# Mutating a minibinder against the thioesterase THEM4

The target is acyl-coenzyme A thioesterase THEM4 from an unclassified Candidatus Cloacimonadota bacterium, possibly a single domain of the protein.

Target sequence: MEELRFDTCFACGKHNEHGLKLKFSYYEGKAVAEFASPACYEGYPGVIHGGIISTLMDEAMAKAILMSGNSAVTAQLTSHFRKPLRTGIKVLVSGWITEAKSRTIKAAAQIADATGTIIATAEAVFIISGG

Starting minibinder, 67 residues: QPFDDYDYAVPIPRPDGGYLVFASYRDEDGLSVTVAFFASEAEARRAAELAARDPREGVEFALEVLQ

The predicted pose of the binder on its target:
């Protein structure tokens, strides 16, 4: 089970007590998860650390790739921070494949609030690690 | 601001091998940050040099190496 391979993953692992515990659903070719951050992930008071924002998007892209039947690791991640994300605010994190080649997969992600406002976006290149 | 203090275009060696290169820029739409991993120090240094001029060029170089 792919879930057992990620059991202690910081982003989605069920047994990582300090983790984000993201649960992804798959809809229209996207991996999608809800998230509301506890205060322990703050950078500035009341505002979620950019590293957490990037991790959310990286994981969403990785999940979309996993659902396509590929095992891959992130080699390059570009994050675009558009608006601050406040502690406790619920957002939707989405990831999807934009291009697949023999050795690499490109993906994109976004984080949006309940009104559809874009909080952050990302693009990444993943290296297919075989299977 | 998540990565306001990061404008770092020098490879960072990793304990388990390889190198990280960070590049960032700010424009009218906000802050953008790129992190790329390289197995080779030479490739990481080239990417860092390109990113110091234009972070987007560092991204393009990393993609070429990975292909």
């Amino acid at each position: 089970m792919e879930e057992l391979r990620f059991d202690t993953c910081f982003a989605c692992g069920k047994h990582n007590e300090h983790g984000l515990k993201l649960k992804f659903s798959y809809y229209e070719g996207k991996a999608v998860a809800e998230f509301a951050s506890p205060a322990c992930y703050e950078g500035y008071p009341g505002v979620i650390h950019g590293g957490i924002i990037s991790t959310l998007m990286d994981e969403a892209m990785a999940k979309a790739i996993l659902m396509s039947g590929n095992s891959a690791v992130t080699a390059q991640l570009t994050s675009h921070f558009r608006k601050p994300l406040r502690t406790g605010i619920k957002v939707l994190v989405s990831g999807w494949i934009t291009e697949a080649k023999s050795r690499t997969i490109k993906a994109a992600a976004q984080i949006a609030d309940a009104t559809g406002t874009i909080i952050a976006t990302a693009e990444a290149v993943f290296i297919i690690s075989g299977g | 601001q998540p990565f306001d203090d990061y404008d770092y275009a020098v490879p960072i060696p990793r304990p388990d091998g390889g190198y990280l290169v960070f590049a960032s820029y700010r424009d009218e739409d906000g802050l953008s940050v790129t992190v790329a991993f390289f197995a080779s120090e030479a490739e990481a240094r080239r990417a860092a040099e390109l990113a110091a001029r234009d972070p987007r060029e560092g991204v393009e170089f990393a993609l070429e190496v990975l292909q």

The site centres on a target strand running from A75 to F81, along with loop residues R82 and R103 and a hydrophobic patch at V125 and I127. All structures and binding effects described here are computed predictions, and none is measured.

In the starting design, the binder's third strand pairs with the target strand: L31, V33, V35 and F37 form backbone hydrogen bonds with target F81, S79, L77 and A75, respectively. L63 and L66, on the binder's second helix, rest on the hydrophobic patch. Each mutant is compared with the parent sequence, meaning the best design so far, and all mutations are in the binder.

## F3W/S32Q/Q67E

What does F3W/S32Q/Q67E do to the starting design?

It is predicted to weaken binding. In the parent sequence, loop residue F3 lies against target G50, strand residue S32 hydrogen-bonds to target H80, and terminal Q67 makes a backbone hydrogen bond with target R103. The mutant cannot be placed reliably on the target, so the effects of added bulk and new charge cannot be separated.

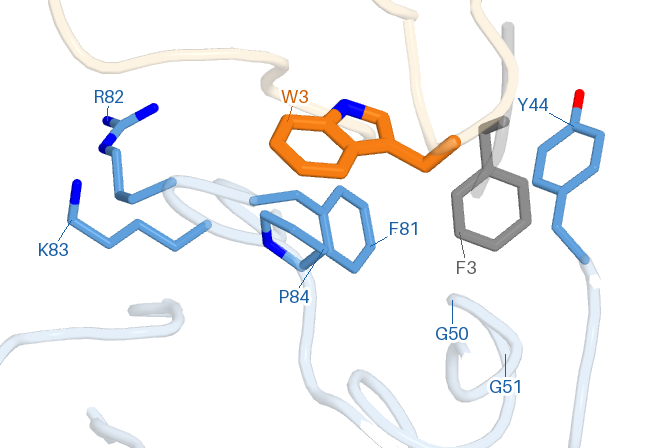
F3W overlaid on the earlier pose near target G50, G51 and F81, with the old side chain gray, the new one orange and target residues blue. Each close-up shows one of several predicted models, with close polar atoms joined by dashes; only those that persist from model to model count as bonds in the text.

## L31Y/S32Q

How does the pairing strand respond to L31Y/S32Q?

The mutant ranks lower. L31 had packed against target F81, and S32 had bonded to target H80, but no dependable binding mode remains. Both replacements are larger, so crowding is a possible cause.

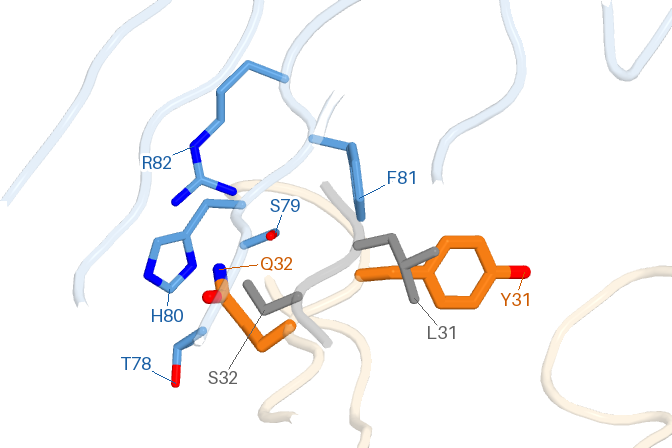
L31Y/S32Q overlaid on the earlier pose, beside target T78 through R82.

## L31S/Q67H

What follows from L31S/Q67H?

The modelled interaction gets weaker, and the binder's position becomes uncertain. Serine offers little of the nonpolar surface that leucine presents to target F81, which may matter, although the change at Q67, beside target R103, could contribute.

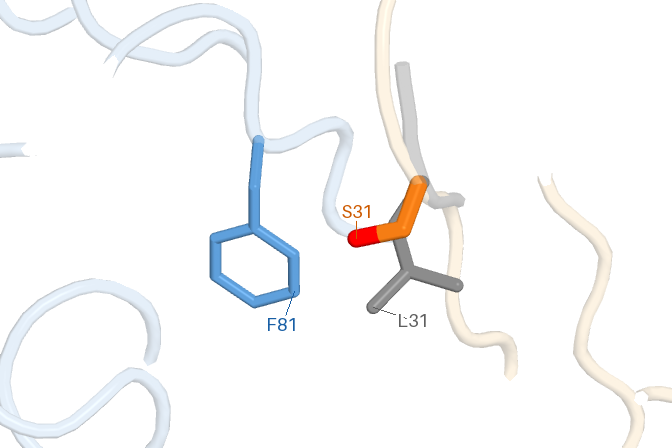
L31S beside target F81.

## D29T/L63K

Where does D29T/L63K rank?

It ranks about level with the parent sequence, which is retained. Loop residue D29 had packing and a backbone hydrogen bond with target R82, whereas threonine only grazes target F81 and R82. On the helix, K63 leans on target Q76 instead of V125. Either the old contacts are dispensable or the changes offset each other.

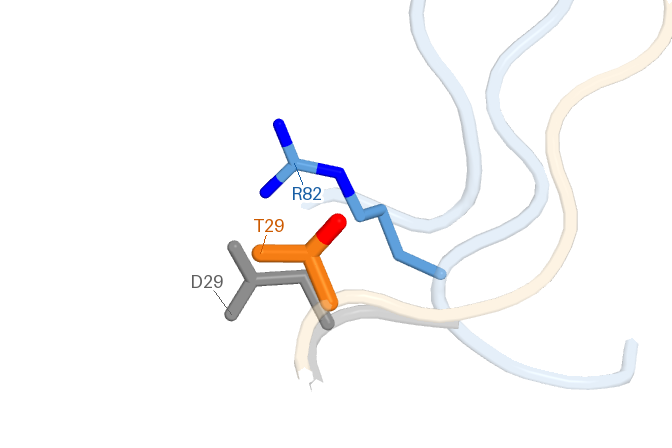
D29T beside target R82.

## S32K/V33A/Q67K

How does S32K/V33A/Q67K fare?

It is expected to be a weaker binder, and it has no trustworthy placement. Alanine shortens the side chain that met target F81. The lysines replace residues bonded to target H80 and R103, adding positive charge at a site that already carries arginines. Either change could be responsible.

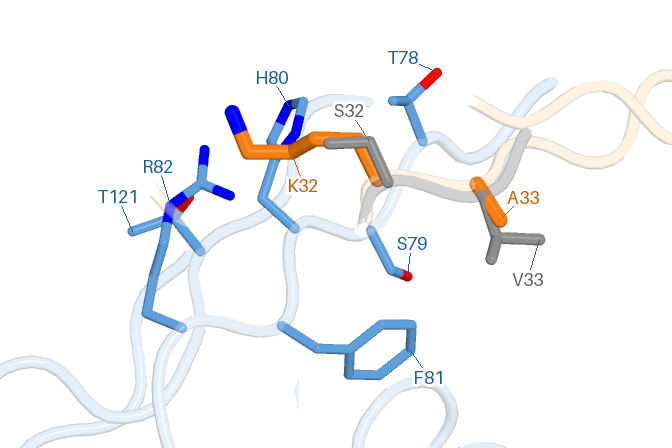
V33A and S32K overlaid on the earlier pose, with target T78 through R82 and T121.

## G30D/T34Q/F37M

What is the effect of G30D/T34Q/F37M?

This mutant is predicted to bind more weakly. Originally, loop residue G30 brushes target F81 and R82, T34 packs against target Q76 and hydrogen-bonds to T78, and F37 pairs with target A75. The new contacts are unresolved. Losing a flexible glycine and two good strand formers might disturb the pairing strand.

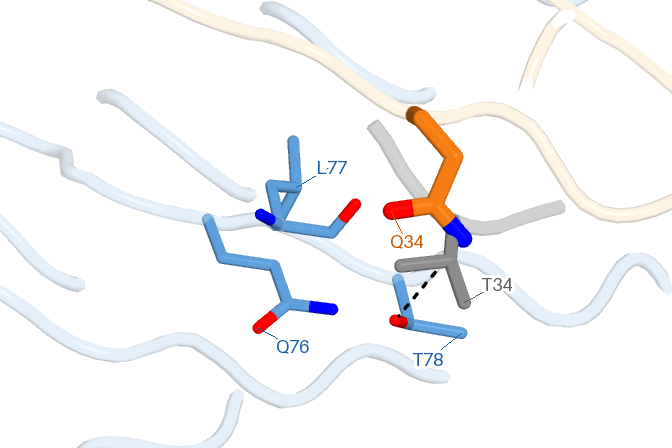
T34Q with target Q76, L77 and T78.

## L31P/V33Q/E60R

How does L31P/V33Q/E60R compare?

It ranks higher and becomes the parent sequence. P31 and Q33 keep their predecessors' backbone bonds to target F81 and S79, and both still lie against F81. Helix position 60 has no lasting target contact before or after. Nearby, binder T34 gains hydrogen bonds to target Q76 and the L77 backbone, plus packing against T78.

Proline cannot donate a backbone hydrogen bond, but its carbonyl can accept one, and its ring may steady the start of the strand. No single mutation can be credited, however.

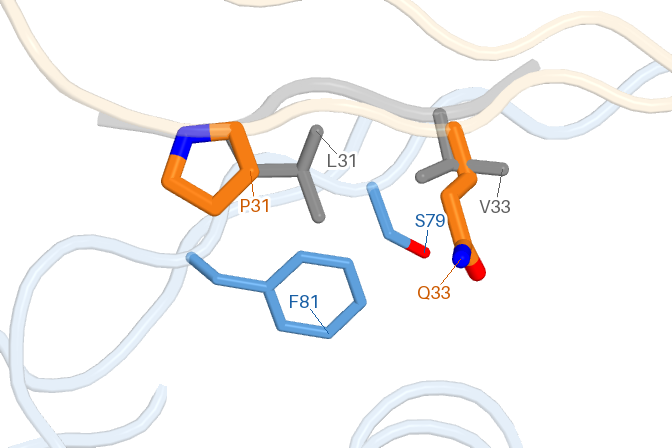
V33Q and L31P with target S79 and F81.

## S32V/L63R

What does S32V/L63R do to this parent sequence?

It is predicted to weaken binding greatly, leaving no reliable pose. S32 had both packed against and hydrogen-bonded to target H80, while L63 had rested on target Q76. Valine lacks serine's hydroxyl, which offers one explanation, but this mutant alone cannot distinguish that loss from the arginine's effect.

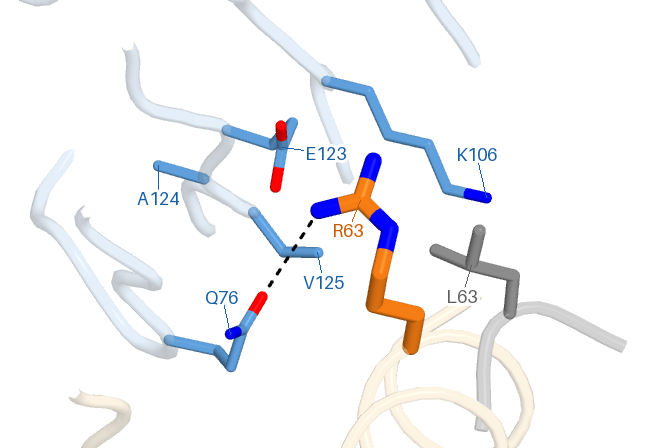
L63R among target Q76, K106, E123 and V125.

## D4E

Does D4E alter the prediction?

Predicted binding is essentially unchanged, and the mutation is not carried forward. Neither acidic side chain holds a steady target contact from this loop, consistent with an extra methylene making little difference.

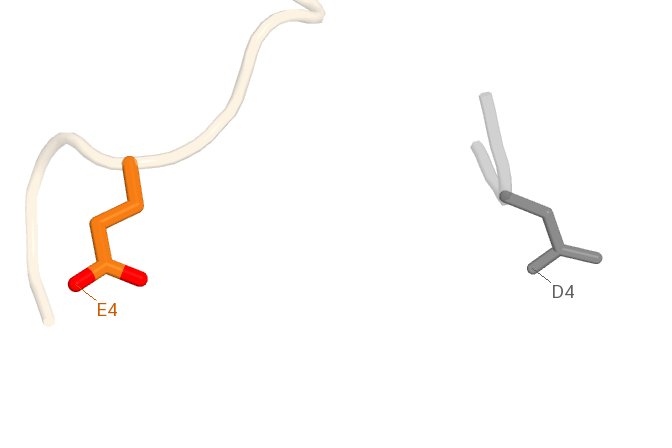
D4E with the old binder overlaid on the new pose and no target residue near enough to draw.

## Y25T/P31H/L63N

What happens with Y25T/P31H/L63N?

The modelled interaction gets much weaker. In the parent sequence, Y25 on the second strand skims target T78 and H80, P31 sits against target F81, and L63 meets target Q76. The mutant's docking is uncertain. It gives up an aromatic side chain at 25, proline's constraint and a helix-favoring leucine, any of which might matter.

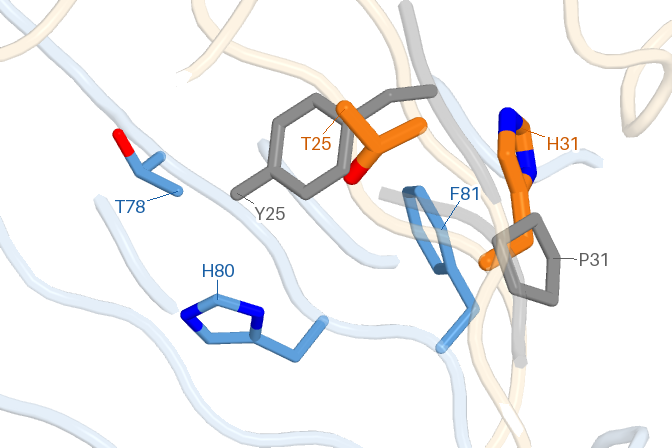
P31H and Y25T with target T78, H80 and F81.

## Y25K/F37I/V59I

Where does Y25K/F37I/V59I place?

It ranks far lower, with no convincing binding mode. Y25 had only light contact with the target, as had helix residue V59 near target Q76 and T78. F37 bonded to target A75 through its backbone, which isoleucine could also do. These contacts do not explain so large a drop, though removing two aromatic rings might upset the binder's own packing.

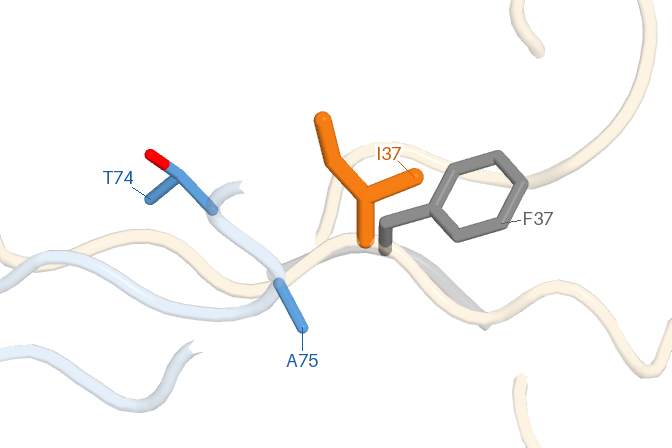
F37I overlaid on the earlier pose, beside target T74 and A75.

## P11F/Q33V

What comes of P11F/Q33V, which restores the original valine?

The mutant is predicted to bind more weakly. Loop position 11 makes no steady target contact in either form, and V33 keeps the backbone bond to target S79 and the packing against F81. The contacts leave the result unexplained: glutamine may suit position 33 better, or proline may support the loop.

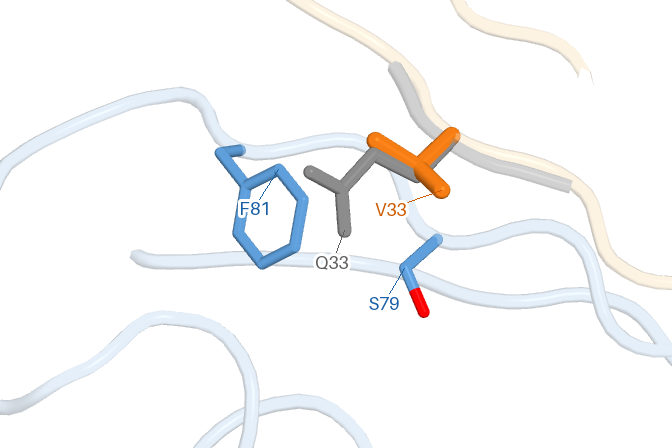
Q33V with target S79 and F81.

## S32L/Q33V/V35L

How does the strand take S32L/Q33V/V35L?

This is expected to be a much weaker binder, and its pose is unresolved. The replaced residues had bonded to target H80, S79 and L77, respectively. Leucine at 32 cannot make a side-chain hydrogen bond to H80. Every mutant lacking S32 has ranked lower, suggesting a preference for a small polar residue, though each carried other mutations.

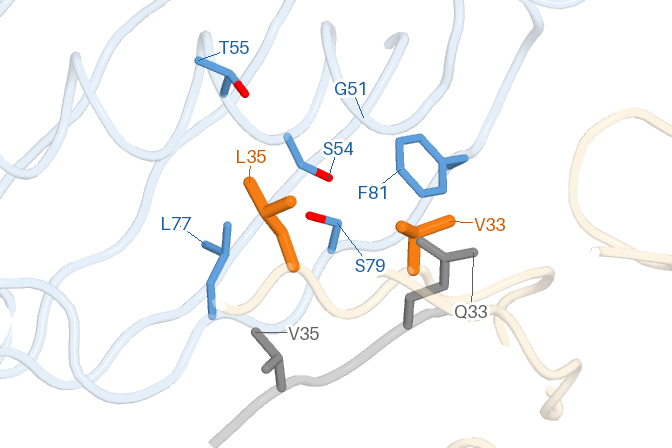
Q33V and V35L with target S54, L77, S79 and F81.

## Y8D/G58A/L63R

What does Y8D/G58A/L63R do?

It is predicted to strengthen binding, and all three mutations are carried forward. Loop position 8 and helix position 58 have no steady target contact before or after. Where L63 simply packed against target Q76, R63 also hydrogen-bonds to it and reaches V125, despite the nearby positive charge of target K106. Binder T34 loses the contacts it gained earlier.

Arginine's long stem and polar tip plausibly suit this mixed surface, although alanine may also stabilize the helix. Since R63 is tolerated here, S32V becomes the likelier cause of the drop with S32V/L63R.

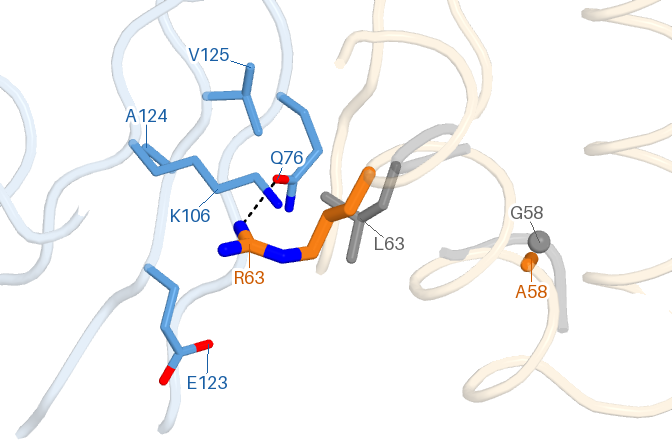
L63R and G58A with target Q76, K106, E123 and V125.

## Y25W/V59I

How does Y25W/V59I fare?

It is predicted to bind more tightly and becomes the parent sequence. W25 packs against target T78, which tyrosine only brushed, while position 59 stays in light contact with target Q76 and T78. Binder T34 recovers its bonds to target Q76 and L77 and its packing against T78, while binder Q67 loses a hydrogen bond to target K101. The larger ring may fill space over T78, but its effect is not isolated from V59I.

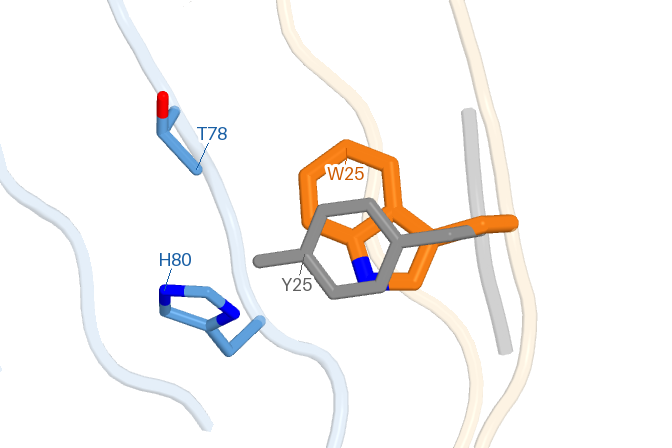
Y25W with target T78 and H80.

## A62I

What is the effect of A62I on the second helix's side of the interface?

The modelled interaction gets weaker, so alanine stays. A62 scarcely reaches target Q76, whereas isoleucine packs against it. More contact need not help: a branched, nonpolar side chain may crowd a glutamine that already hydrogen-bonds with binder T34 and R63.

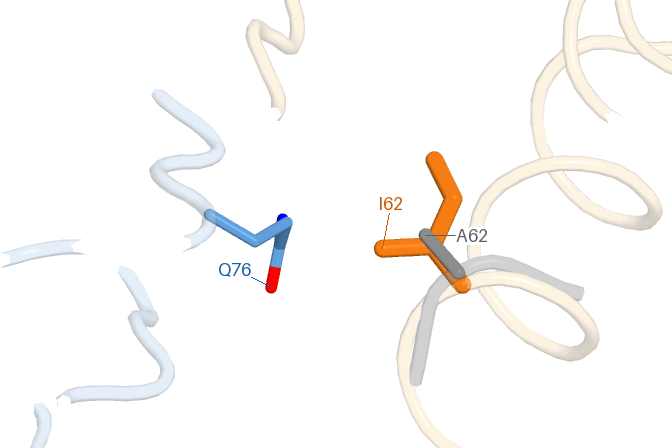
A62I beside target Q76.

## A9P

Where does A9P rank?

It ranks higher and is kept. Neither alanine nor proline makes lasting contact with the target from this loop, so direct contacts offer no explanation. Proline may restrict the loop to a shape compatible with binding.

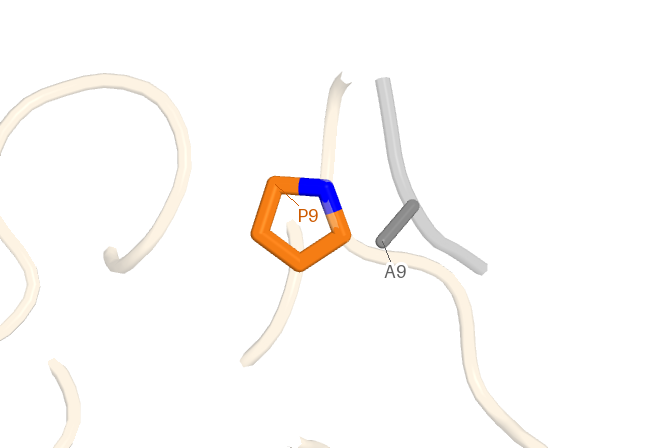
A9P, with no target residue near enough to draw.

## The resulting design and the target's preferences

The best design overall carries Y8D/A9P/Y25W/L31P/V33Q/G58A/V59I/E60R/L63R and ranks far higher than the start, with a confidently predicted interface.

Final sequence: QPFDDYDDPVPIPRPDGGYLVFASWRDEDGPSQTVAFFASEAEARRAAELAARDPREAIRFAREVLQ

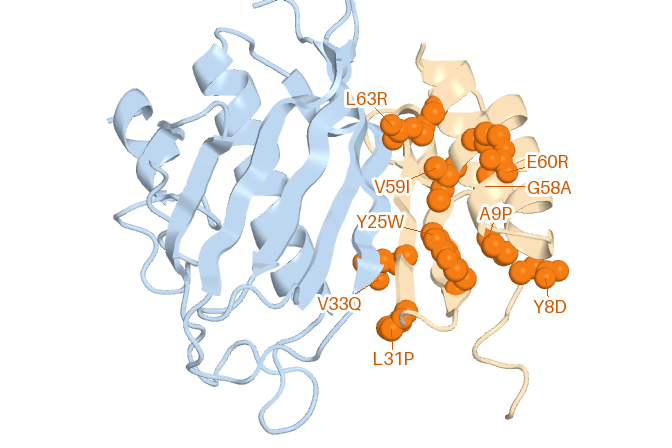
The whole final complex, with the target pale blue, the binder pale orange and side chains that differ from the start as orange spheres.

The predictions favor a binder strand whose positions 31, 33, 35 and 37 pair with the backbone of target F81, S79, L77 and A75. Along it, they favor proline at 31 against target F81, glutamine at 33, which reaches target S54 in the final model, and small hydroxyl side chains at 32 and 34 for target H80, Q76 and T78.

Around the strand, the preferred design covers target T78 with a large aromatic at 25 and isoleucine at 59. Arginine at 63 spans target Q76 and V125, and leucine at 66 meets target A75, V125 and I127. Binder D29 and Q67 add backbone hydrogen bonds with target R82 and R103.

The predictions argue against isoleucine at 62 and, less certainly because those mutations came in groups, against replacing S32, T34 or F37, shrinking position 25, or putting tyrosine, serine or histidine at 31.